# A nanobody against a DUF433 domain-containing protein

The starting design was a 113-residue nanobody set against a largely helical surface of a DUF433 domain-containing protein from Thermoleophilia. All structures and binding outcomes described here were computed predictions, not measurements.

Target sequence: MGRASRTFSARFAGDVVERLEARTDNKSALAERYVDEGMRMDDHPGITFRDGPAGRRAALAVGPDVWEVVSVLKSGEDSGAAAITGTAEYLQLDASQVRAAVGYYAVFQDEIDNWISRNRQEAEAAEAAWRREQALLS

Starting design: QVQLQESGGGLVQPGGSLRLSCAASGTTLRMSRLGWYRQAPGKERELVASIYLPYEKKYAESVEGRFTISRDNVKNTLYLQMNSLKPEDTAMYYCRDFQSGSWGQGTQVTVSS

In silico complex, binder last:
Amino acid sequence: MGRASRTFSARFAGDVVERLEARTDNKSALAERYVDEGMRMDDHPGITFRDGPAGRRAALAVGPDVWEVVSVLKSGEDSGAAAITGTAEYLQLDASQVRAAVGYYAVFQDEIDNWISRNRQEAEAAEAAWRREQALLS
Amino acid sequence: QVQLQESGGGLVQPGGSLRLSCAASGTTLRMSRLGWYRQAPGKERELVASIYLPYEKKYAESVEGRFTISRDNVKNTLYLQMNSLKPEDTAMYYCRDFQSGSWGQGTQVTVSS
């Protein structure tokens, strides 16, 4: 259960309002997203947000999604600096990019953990479905 | 569209080694569960090895200790290193991406004295 919404009022230049209205029928939702993501990007240099078939998610500005980076890091056997270096090597990233993803994760753990869990569950379900198909046809 | 292409099969003597490759196109495999399967004539296709992320690896009991699954994200390629090969390992070997359900065309491995 999230926090209750609160009213926030601001005046924008007319051309800004026109551009917002051209993008959406729900100005409040889109404005809130822009403000929230803008603040997150300010707080987490190197992080951006992208749309995709599974939904909108945090990503490295250059590189994979944050959940991908964190998933690899959590799956490894190393800790500390070695975990960062190993993750960077696996994903072909700089260590600073891995650290940016880790920094974002430290604040938004539930968001990222849900993405990781979804990917694992999808992979397991696909494997289980194939096994059931083979058992039926045998 | 995911396309998978196996290579590296061949004829080898018992005790020998082969390294199978599975090159992927149309997607990046780094976050997929991937597997190697094999099928001998008249038998069901069986899972030989699977990998999820860089470290979660599983093997069939019949190949444990002899085969090693791995991936190379730069080349977008899945590997199966097969050591101490036995005549029982003779089969068509297939790679699979579980996420998409895609299969490769297969590569033949024949182990004969």

Residues are numbered sequentially along each chain, without an antibody numbering scheme, and every mutation was in the binder.

In the binder's first binding loop, CDR1, Arg30 formed a salt bridge with target Glu68, and Met31 lay against target Trp67 and Glu68. Binder Arg33 paired with target Glu127 but sat near the like charge of target Arg120. In CDR2, Tyr52 hydrogen-bonded to target Asn119 and the backbone of Arg120, whose charge was met by binder Glu56. Binder residues 53 to 55 covered target Ser71, Val72, Ser75, Gly76 and Tyr90. CDR3 reached target Ala123, Glu127 and Trp130, and the framework added contacts with target Tyr90, Gln92 and Trp130.

## Methionine 31 to glutamine, tyrosine 52 to methionine

What these two mutations did to predicted binding was weaken it greatly. The mutant could not be placed reliably on the target. Glutamine made position 31 more polar where it had met target Trp67, while methionine lacks the ring and hydroxyl that Tyr52 had offered target Asn119 and Arg120. Either change could have been responsible.

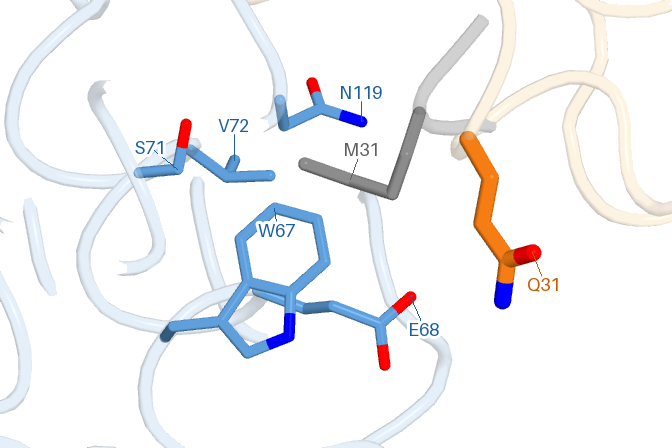
Methionine 31 to glutamine, laid onto the earlier pose near target Trp67 and Glu68, with the old side chain gray, the new one orange and target residues blue. Each close-up shows one of several predicted models, with close polar atoms joined by dashes; the text goes by what most predictions agree on, which may be fewer bonds.

## Methionine 31 to arginine, glutamine 99 to tyrosine

Against the starting design, this mutant lost heavily on predicted affinity, and no dependable pose emerged. Arginine brought a charge where methionine had rested on target Trp67 and Glu68, and tyrosine added bulk where glutamine had met target Ala123. The nearby glutamate was apparently not enough to make this combination favorable.

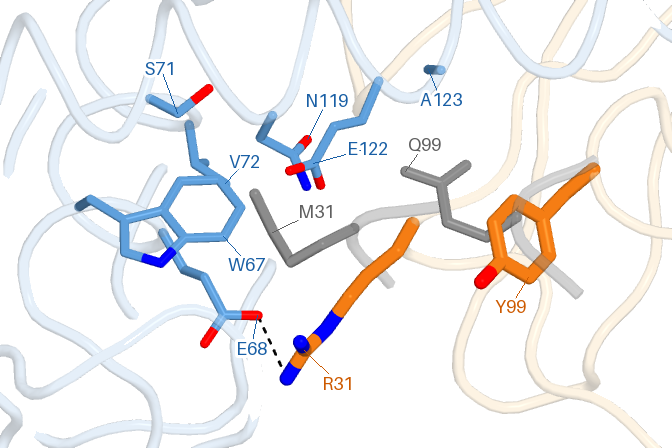
Methionine 31 to arginine and glutamine 99 to tyrosine, with target Trp67, Glu68 and Ala123.

## Glutamate 56 to tyrosine, phenylalanine 98 to methionine

This pair can be thought of as an upgrade to predicted binding. Position 56 gave up its salt bridge with target Arg120 to lie against target Ser75. Where Phe98 had rested on target Glu127, methionine only grazed that residue, Ala123 and Ala126.

Elsewhere, binder Arg33 now lay against target Arg120 without the close approach of like charges, and binder Tyr37 gained a hydrogen bond to target Glu127. Binder Met31 exchanged target Trp67 for Val72, while binder Arg30 lost its salt bridge. The benefit may have come from these indirect adjustments. Both mutations were carried forward.

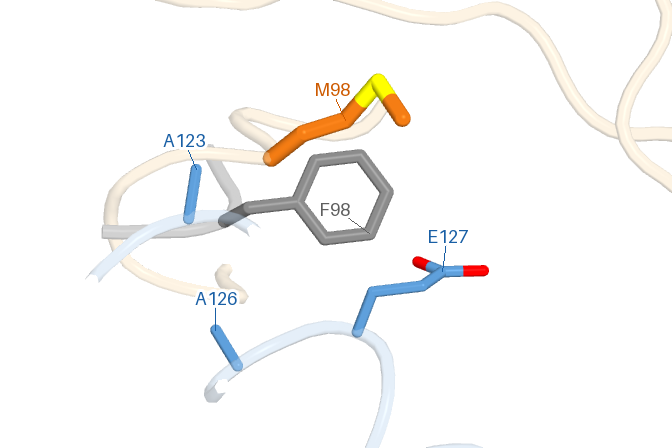
Phenylalanine 98 to methionine, with target Ala123, Ala126 and Glu127.

## Arginine 33 to leucine, leucine 53 to glycine

Bearing these substitutions, the binder was predicted to bind far less strongly than the best design so far, and its placement became uncertain. Arg33 had touched target Arg120 and Ala123, and Leu53 had covered target Ser71, Val72 and Ser75. Shortening both may have removed support from that pose without supplying any elsewhere.

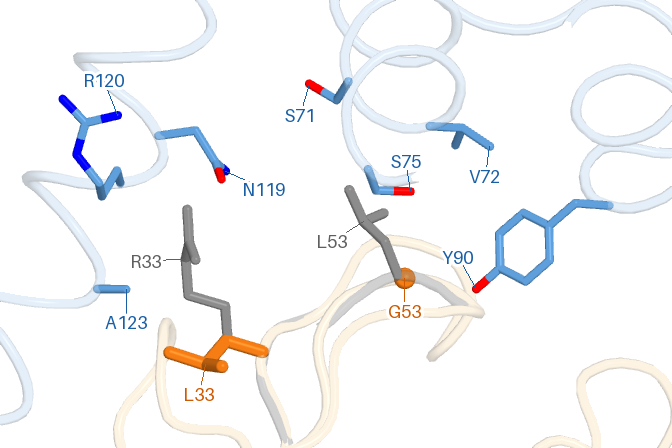
Arginine 33 to leucine and leucine 53 to glycine, laid onto the earlier pose near target Ser71, Val72, Arg120 and Ala123.

## Arginine 30 to valine, leucine 53 to phenylalanine, tyrosine 56 to isoleucine

The triple mutation sharply weakened modelled binding and left no well-defined complex. It altered the binder's contacts with target Tyr90 and with Ser71, Val72 and Ser75 at once. All three new side chains were nonpolar, which suggests that hydrophobic character alone did not ensure a fit.

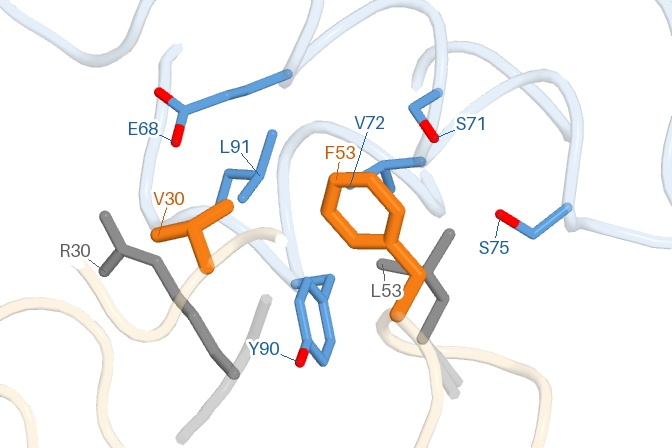
Leucine 53 to phenylalanine and arginine 30 to valine, with target Ser71, Val72, Ser75 and Tyr90.

## Arginine 33 to lysine, leucine 53 to arginine

Against the best design so far, this mutant fell far behind on computed affinity, with no trustworthy pose. Lysine preserved the charge at position 33, whereas arginine put a long cation where leucine had covered target Val72 and its neighboring serines. Burying that charge could have been costly, although its effect was not isolated.

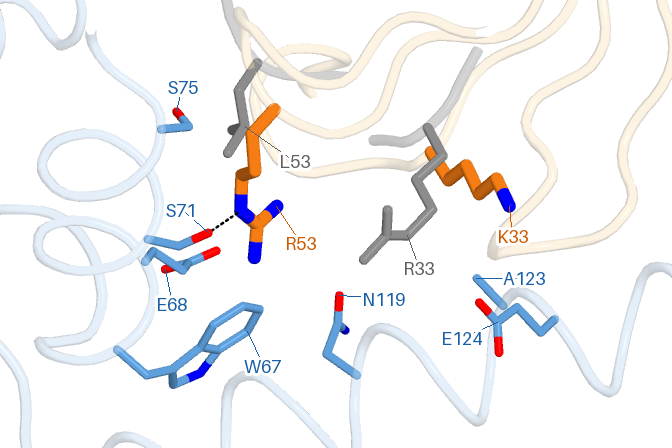
Leucine 53 to arginine and arginine 33 to lysine, with target Ser71, Ser75 and Ala123.

## Arginine 30 to isoleucine, arginine 33 to leucine, leucine 53 to glycine

These three mutations amounted to an upgrade in predicted binding, and the pose shifted. Arg30 had lain against target Tyr90 and made a backbone hydrogen bond to it. Ile30 instead settled among target Pro64, Glu68 and Leu91, a partly nonpolar patch suited to a branched hydrocarbon. Leu33 met target Ala123 and Glu127, while Gly53 only brushed target Tyr90.

Binder Thr28 gained a hydrogen bond to target Glu68, and binder Met31 moved from target Val72 to Trp67 and Ser71. The binder's Tyr37 lost its bond to target Glu127, and its Arg45 left target Trp130.

The same mutations at 33 and 53 had fared badly by themselves, so isoleucine 30 made the difference in this setting, perhaps by anchoring the shifted pose. All three were retained.

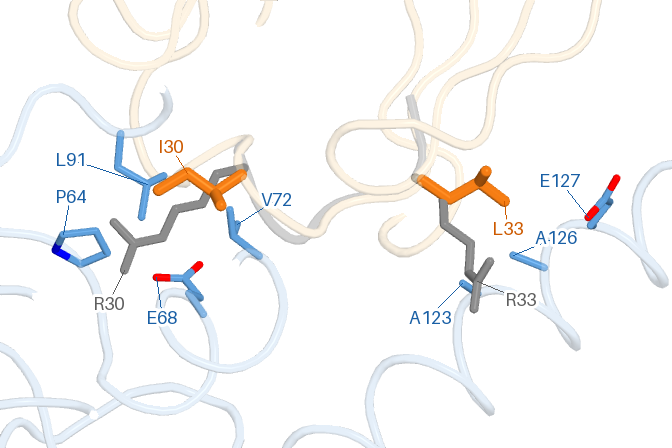
Arginine 30 to isoleucine and arginine 33 to leucine, with the old binder laid onto the new pose near target Pro64, Glu68, Leu91 and Ala123.

## Proline 54 to phenylalanine, glutamine 99 to lysine

With these replacements, the binder was expected to hold the target far more weakly. No convincing pose was found. Pro54 had fitted against target Val72 and Tyr90, and Gln99 by now hydrogen-bonded to target Asn119. Exchanging a compact, rigid proline for a large aromatic group, or a neutral amide for a cation, may have spoiled those fits.

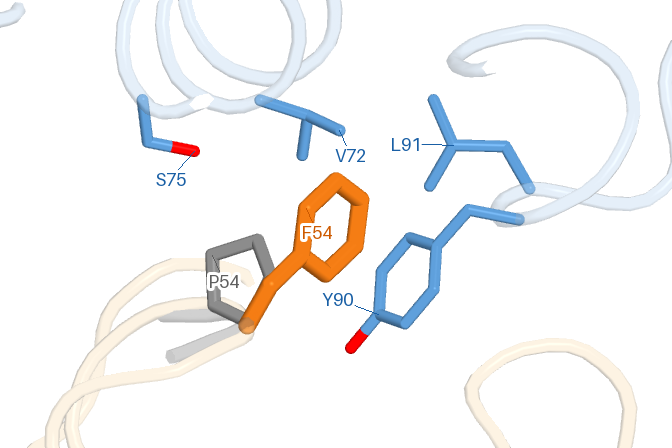
Proline 54 to phenylalanine, laid onto the earlier pose near target Val72 and Tyr90.

## Tyrosine 55 to asparagine, tyrosine 56 to glutamate

Together these mutations improved predicted binding. Tyr55 had rested on target Ser75 and Gly76, whereas the smaller asparagine hydrogen-bonded to the Ser75 backbone. Tyr56 had no lasting contact in the shifted pose, and returning to glutamate restored the salt bridge with target Arg120.

The new polar interactions apparently outweighed the loss of binder Leu33's contact with target Glu127 and binder Asn73's bond to the backbone of target Tyr90. Both mutations entered the best design so far.

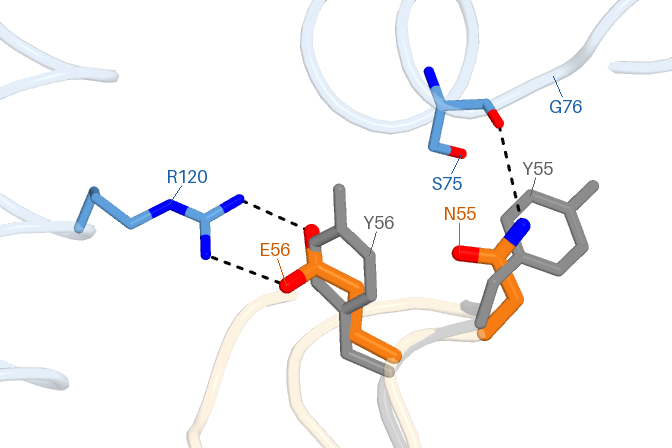
Tyrosine 55 to asparagine and tyrosine 56 to glutamate, with target Ser75, Gly76 and Arg120.

## Tyrosine 52 to phenylalanine, glutamate 56 to leucine

What this pair did to modelled binding was weaken it severely, leaving the pose unresolved. Phenylalanine kept the ring of Tyr52 but lacked the hydroxyl for bonding to target Asn119 and the Arg120 backbone. Leucine could not pair with that arginine's charge. This part of the target probably needed polar partners as well as a matching shape.

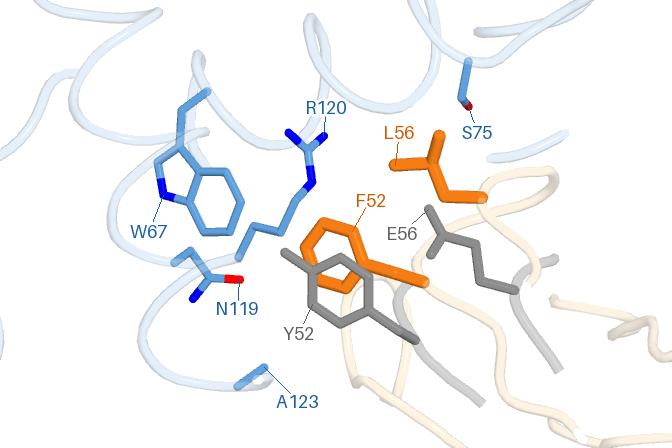
Tyrosine 52 to phenylalanine and glutamate 56 to leucine, with target Asn119 and Arg120.

## Threonine 28 to serine, isoleucine 30 to arginine, glutamine 99 to threonine

Compared with the best design so far, this mutant lost by a wide margin on predicted affinity. Ser28 gave up threonine's faint contact with target Glu68, and Arg30 kept target Leu91 but not Pro64 or Glu68. Thr99 lost the hydrogen bond to target Asn119 and merely skimmed that helix. A salt bridge between binder Lys58 and target Glu127 also disappeared. New framework hydrogen bonds to target Tyr90 evidently did not compensate.

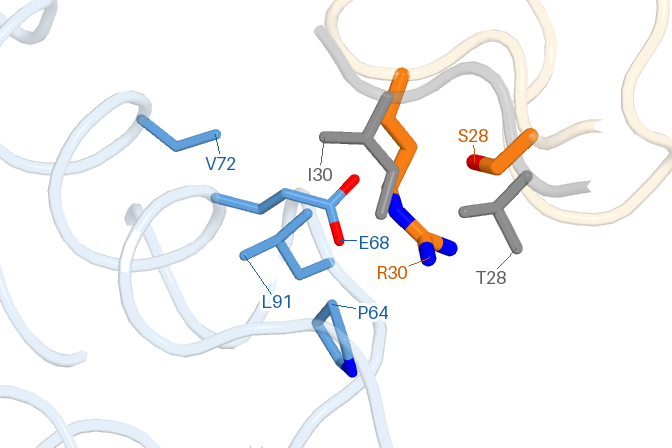
Isoleucine 30 to arginine and threonine 28 to serine, with target Pro64, Glu68 and Leu91.

## Leucine 33 to valine, tyrosine 52 to glycine, asparagine 55 to tyrosine

This set is best regarded as a large downgrade to predicted binding. The mutant had no reliable placement. Glycine removed the whole side chain that had engaged target Asn119, Arg120 and Ala123, a plausible cause. The other mutations, beside target Ala123 and Ser75, may also have contributed.

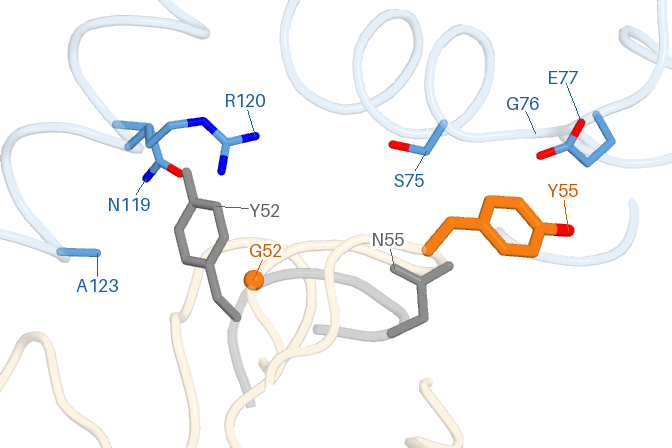
Tyrosine 52 to glycine and asparagine 55 to tyrosine, with target Ser75, Asn119 and Arg120.

## Isoleucine 30 to tryptophan, lysine 58 to histidine

Carrying these mutations, the binder was computed to bind much less strongly. Tryptophan still reached target Pro64 and Leu91 but no longer Glu68. Histidine, shorter than lysine and usually neutral, lost the salt bridge with target Glu127. It also removed a like charge near target Arg131, and binder Asn73 gained hydrogen bonds to target Tyr90 and Gln92, but the losses seem to have counted for more.

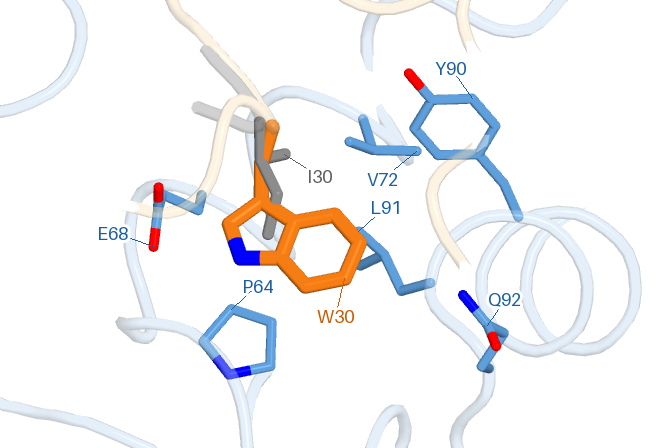
Isoleucine 30 to tryptophan, with target Pro64, Glu68 and Leu91.

## Glutamate 56 to glutamine, glutamine 99 to histidine

This double mutation weakened predicted binding, though less drastically. Uncharged Gln56 made no persistent contact in place of the salt bridge with target Arg120. His99 stayed against target Glu122 and Ala123 but lost the bond to target Asn119. Similar size was apparently no substitute for the matching charge or hydrogen-bond geometry.

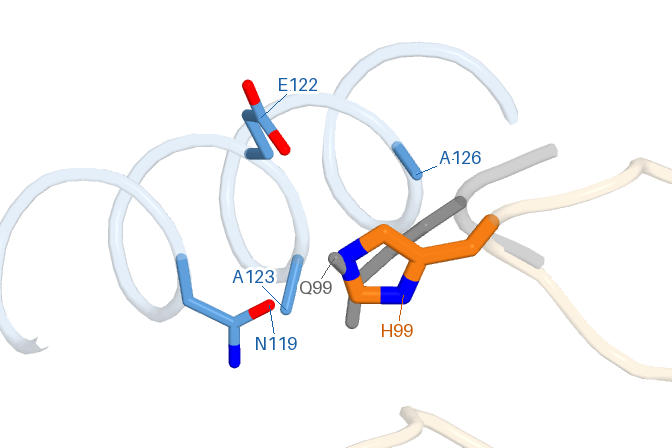
Glutamine 99 to histidine, with target Asn119, Glu122 and Ala123.

## Tyrosine 52 to arginine, proline 54 to aspartate

The effect of these mutations on predicted binding was to weaken it greatly, and no credible complex resulted. In the earlier pose, Arg52 would have faced the like charge of target Arg120, and Asp54 would have pressed a carboxylate against target Val72 and Tyr90. Both were probably poor chemical matches.

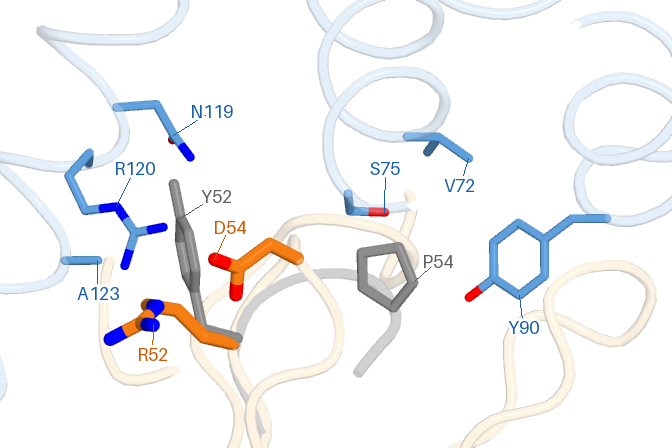
Proline 54 to aspartate and tyrosine 52 to arginine, laid onto the earlier pose near target Val72, Tyr90 and Arg120.

## Threonine 28 to asparagine, tyrosine 52 to valine

Against the best design so far, this mutant lost badly on expected affinity and could not be positioned with confidence. Thr28 had scarcely reached target Glu68, so suspicion fell mainly on Val52, whose short, nonpolar side chain could not reproduce tyrosine's bonds to target Asn119 and Arg120.

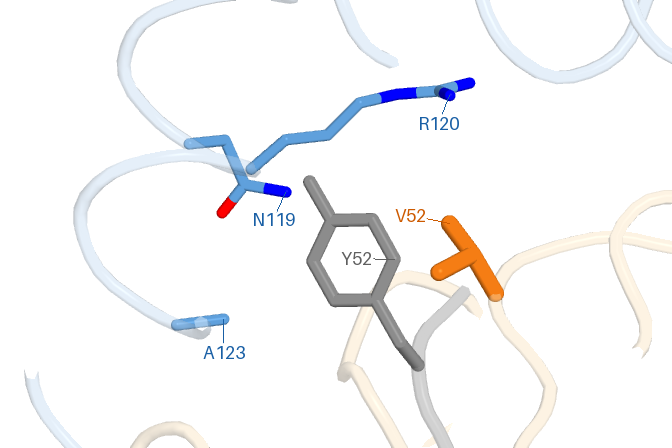
Tyrosine 52 to valine, with target Asn119, Arg120 and Ala123.

## Asparagine 55 to phenylalanine, glutamine 99 to asparagine

This combination counted as a steep downgrade to modelled binding. Phe55 lay on target Ser75 and Gly76 without the backbone hydrogen bond. Asn99, one methylene shorter than glutamine, hardly reached target Asn119 and Ala123. Binder Arg96 gained contact with target Trp130, but binder Pro54 left target Ser75 and binder Lys58 lost its salt bridge, suggesting a disturbance beyond the mutated sites.

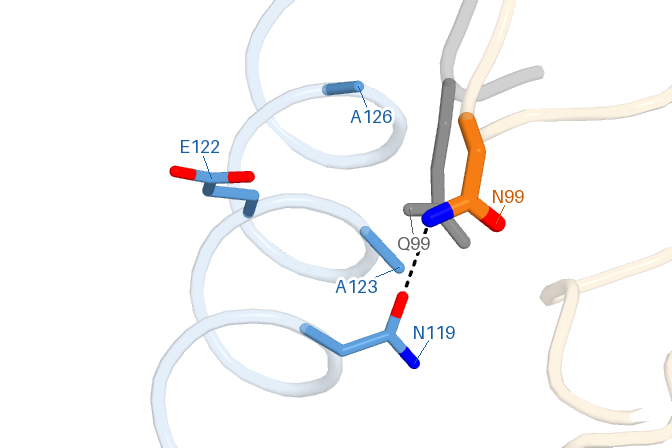
Glutamine 99 to asparagine, with target Asn119, Glu122 and Ala123.

## Leucine 33 to tyrosine, glutamine 99 to asparagine

Bearing this pair, the binder was predicted to bind far less strongly. Tyr33 kept contact with target Ala123 and added Glu124, and binder Arg96 again met target Trp130. Asn99 this time held the bond to target Asn119, but it no longer lay against target Glu122 and Ala123. Binder Lys58 again parted from target Glu127. Preserving the hydrogen bond was evidently not sufficient.

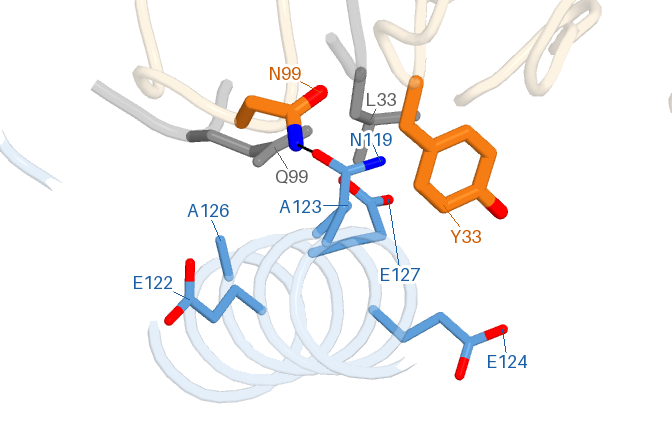
Glutamine 99 to asparagine and leucine 33 to tyrosine, with target Asn119, Ala123 and Glu124.

## The final design

The best design overall was the mutant that introduced tyrosine 55 to asparagine and restored glutamate 56. It also carried arginine 30 to isoleucine, arginine 33 to leucine, leucine 53 to glycine and phenylalanine 98 to methionine. Its predicted binding was far better than that of the starting design, and its interface was modelled with confidence.

Final design: QVQLQESGGGLVQPGGSLRLSCAASGTTLIMSLLGWYRQAPGKERELVASIYGPNEKKYAESVEGRFTISRDNVKNTLYLQMNSLKPEDTAMYYCRDMQSGSWGQGTQVTVSS

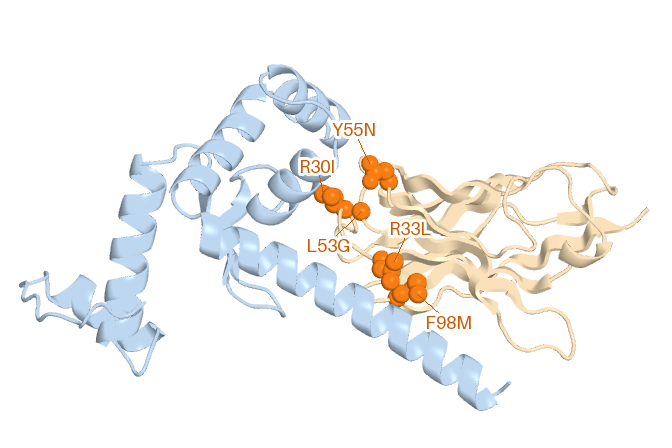
The final complex, with the target pale blue, the binder pale orange and side chains that differ from the start as orange spheres.

## What the target wants from a binder

Because mutations came in groups, preferences at single positions remain inferences. Along the target helix bearing Asn119, Arg120 and Glu127, the predictions favored precise polar partners: tyrosine at binder position 52 and glutamine at 99 for hydrogen bonds, with glutamate at 56 and lysine at 58 for salt bridges in the final pose. Asparagine at binder position 55 supplied a further bond to the backbone of target Ser75.

Elsewhere they favored nonpolar side chains of moderate size: binder Ile30 against target Pro64 and Leu91, Met31 against target Trp67, Leu33 against target Ala123, and Pro54 against target Val72 and Tyr90. The binder's Leu33 and Gly53 were favored only in the company of Ile30. In the framework, Tyr37 and Leu47 covered target Trp130, while Asn73 and Val74 met target Tyr90 and Gln92.

The predictions disfavored every combination that replaced binder Met31, Tyr52, Pro54 or Gln99, and those that put arginine or tryptophan in place of Ile30. Once the final interface had formed, they also disfavored every mutant that lost either salt bridge, even when new contacts appeared elsewhere.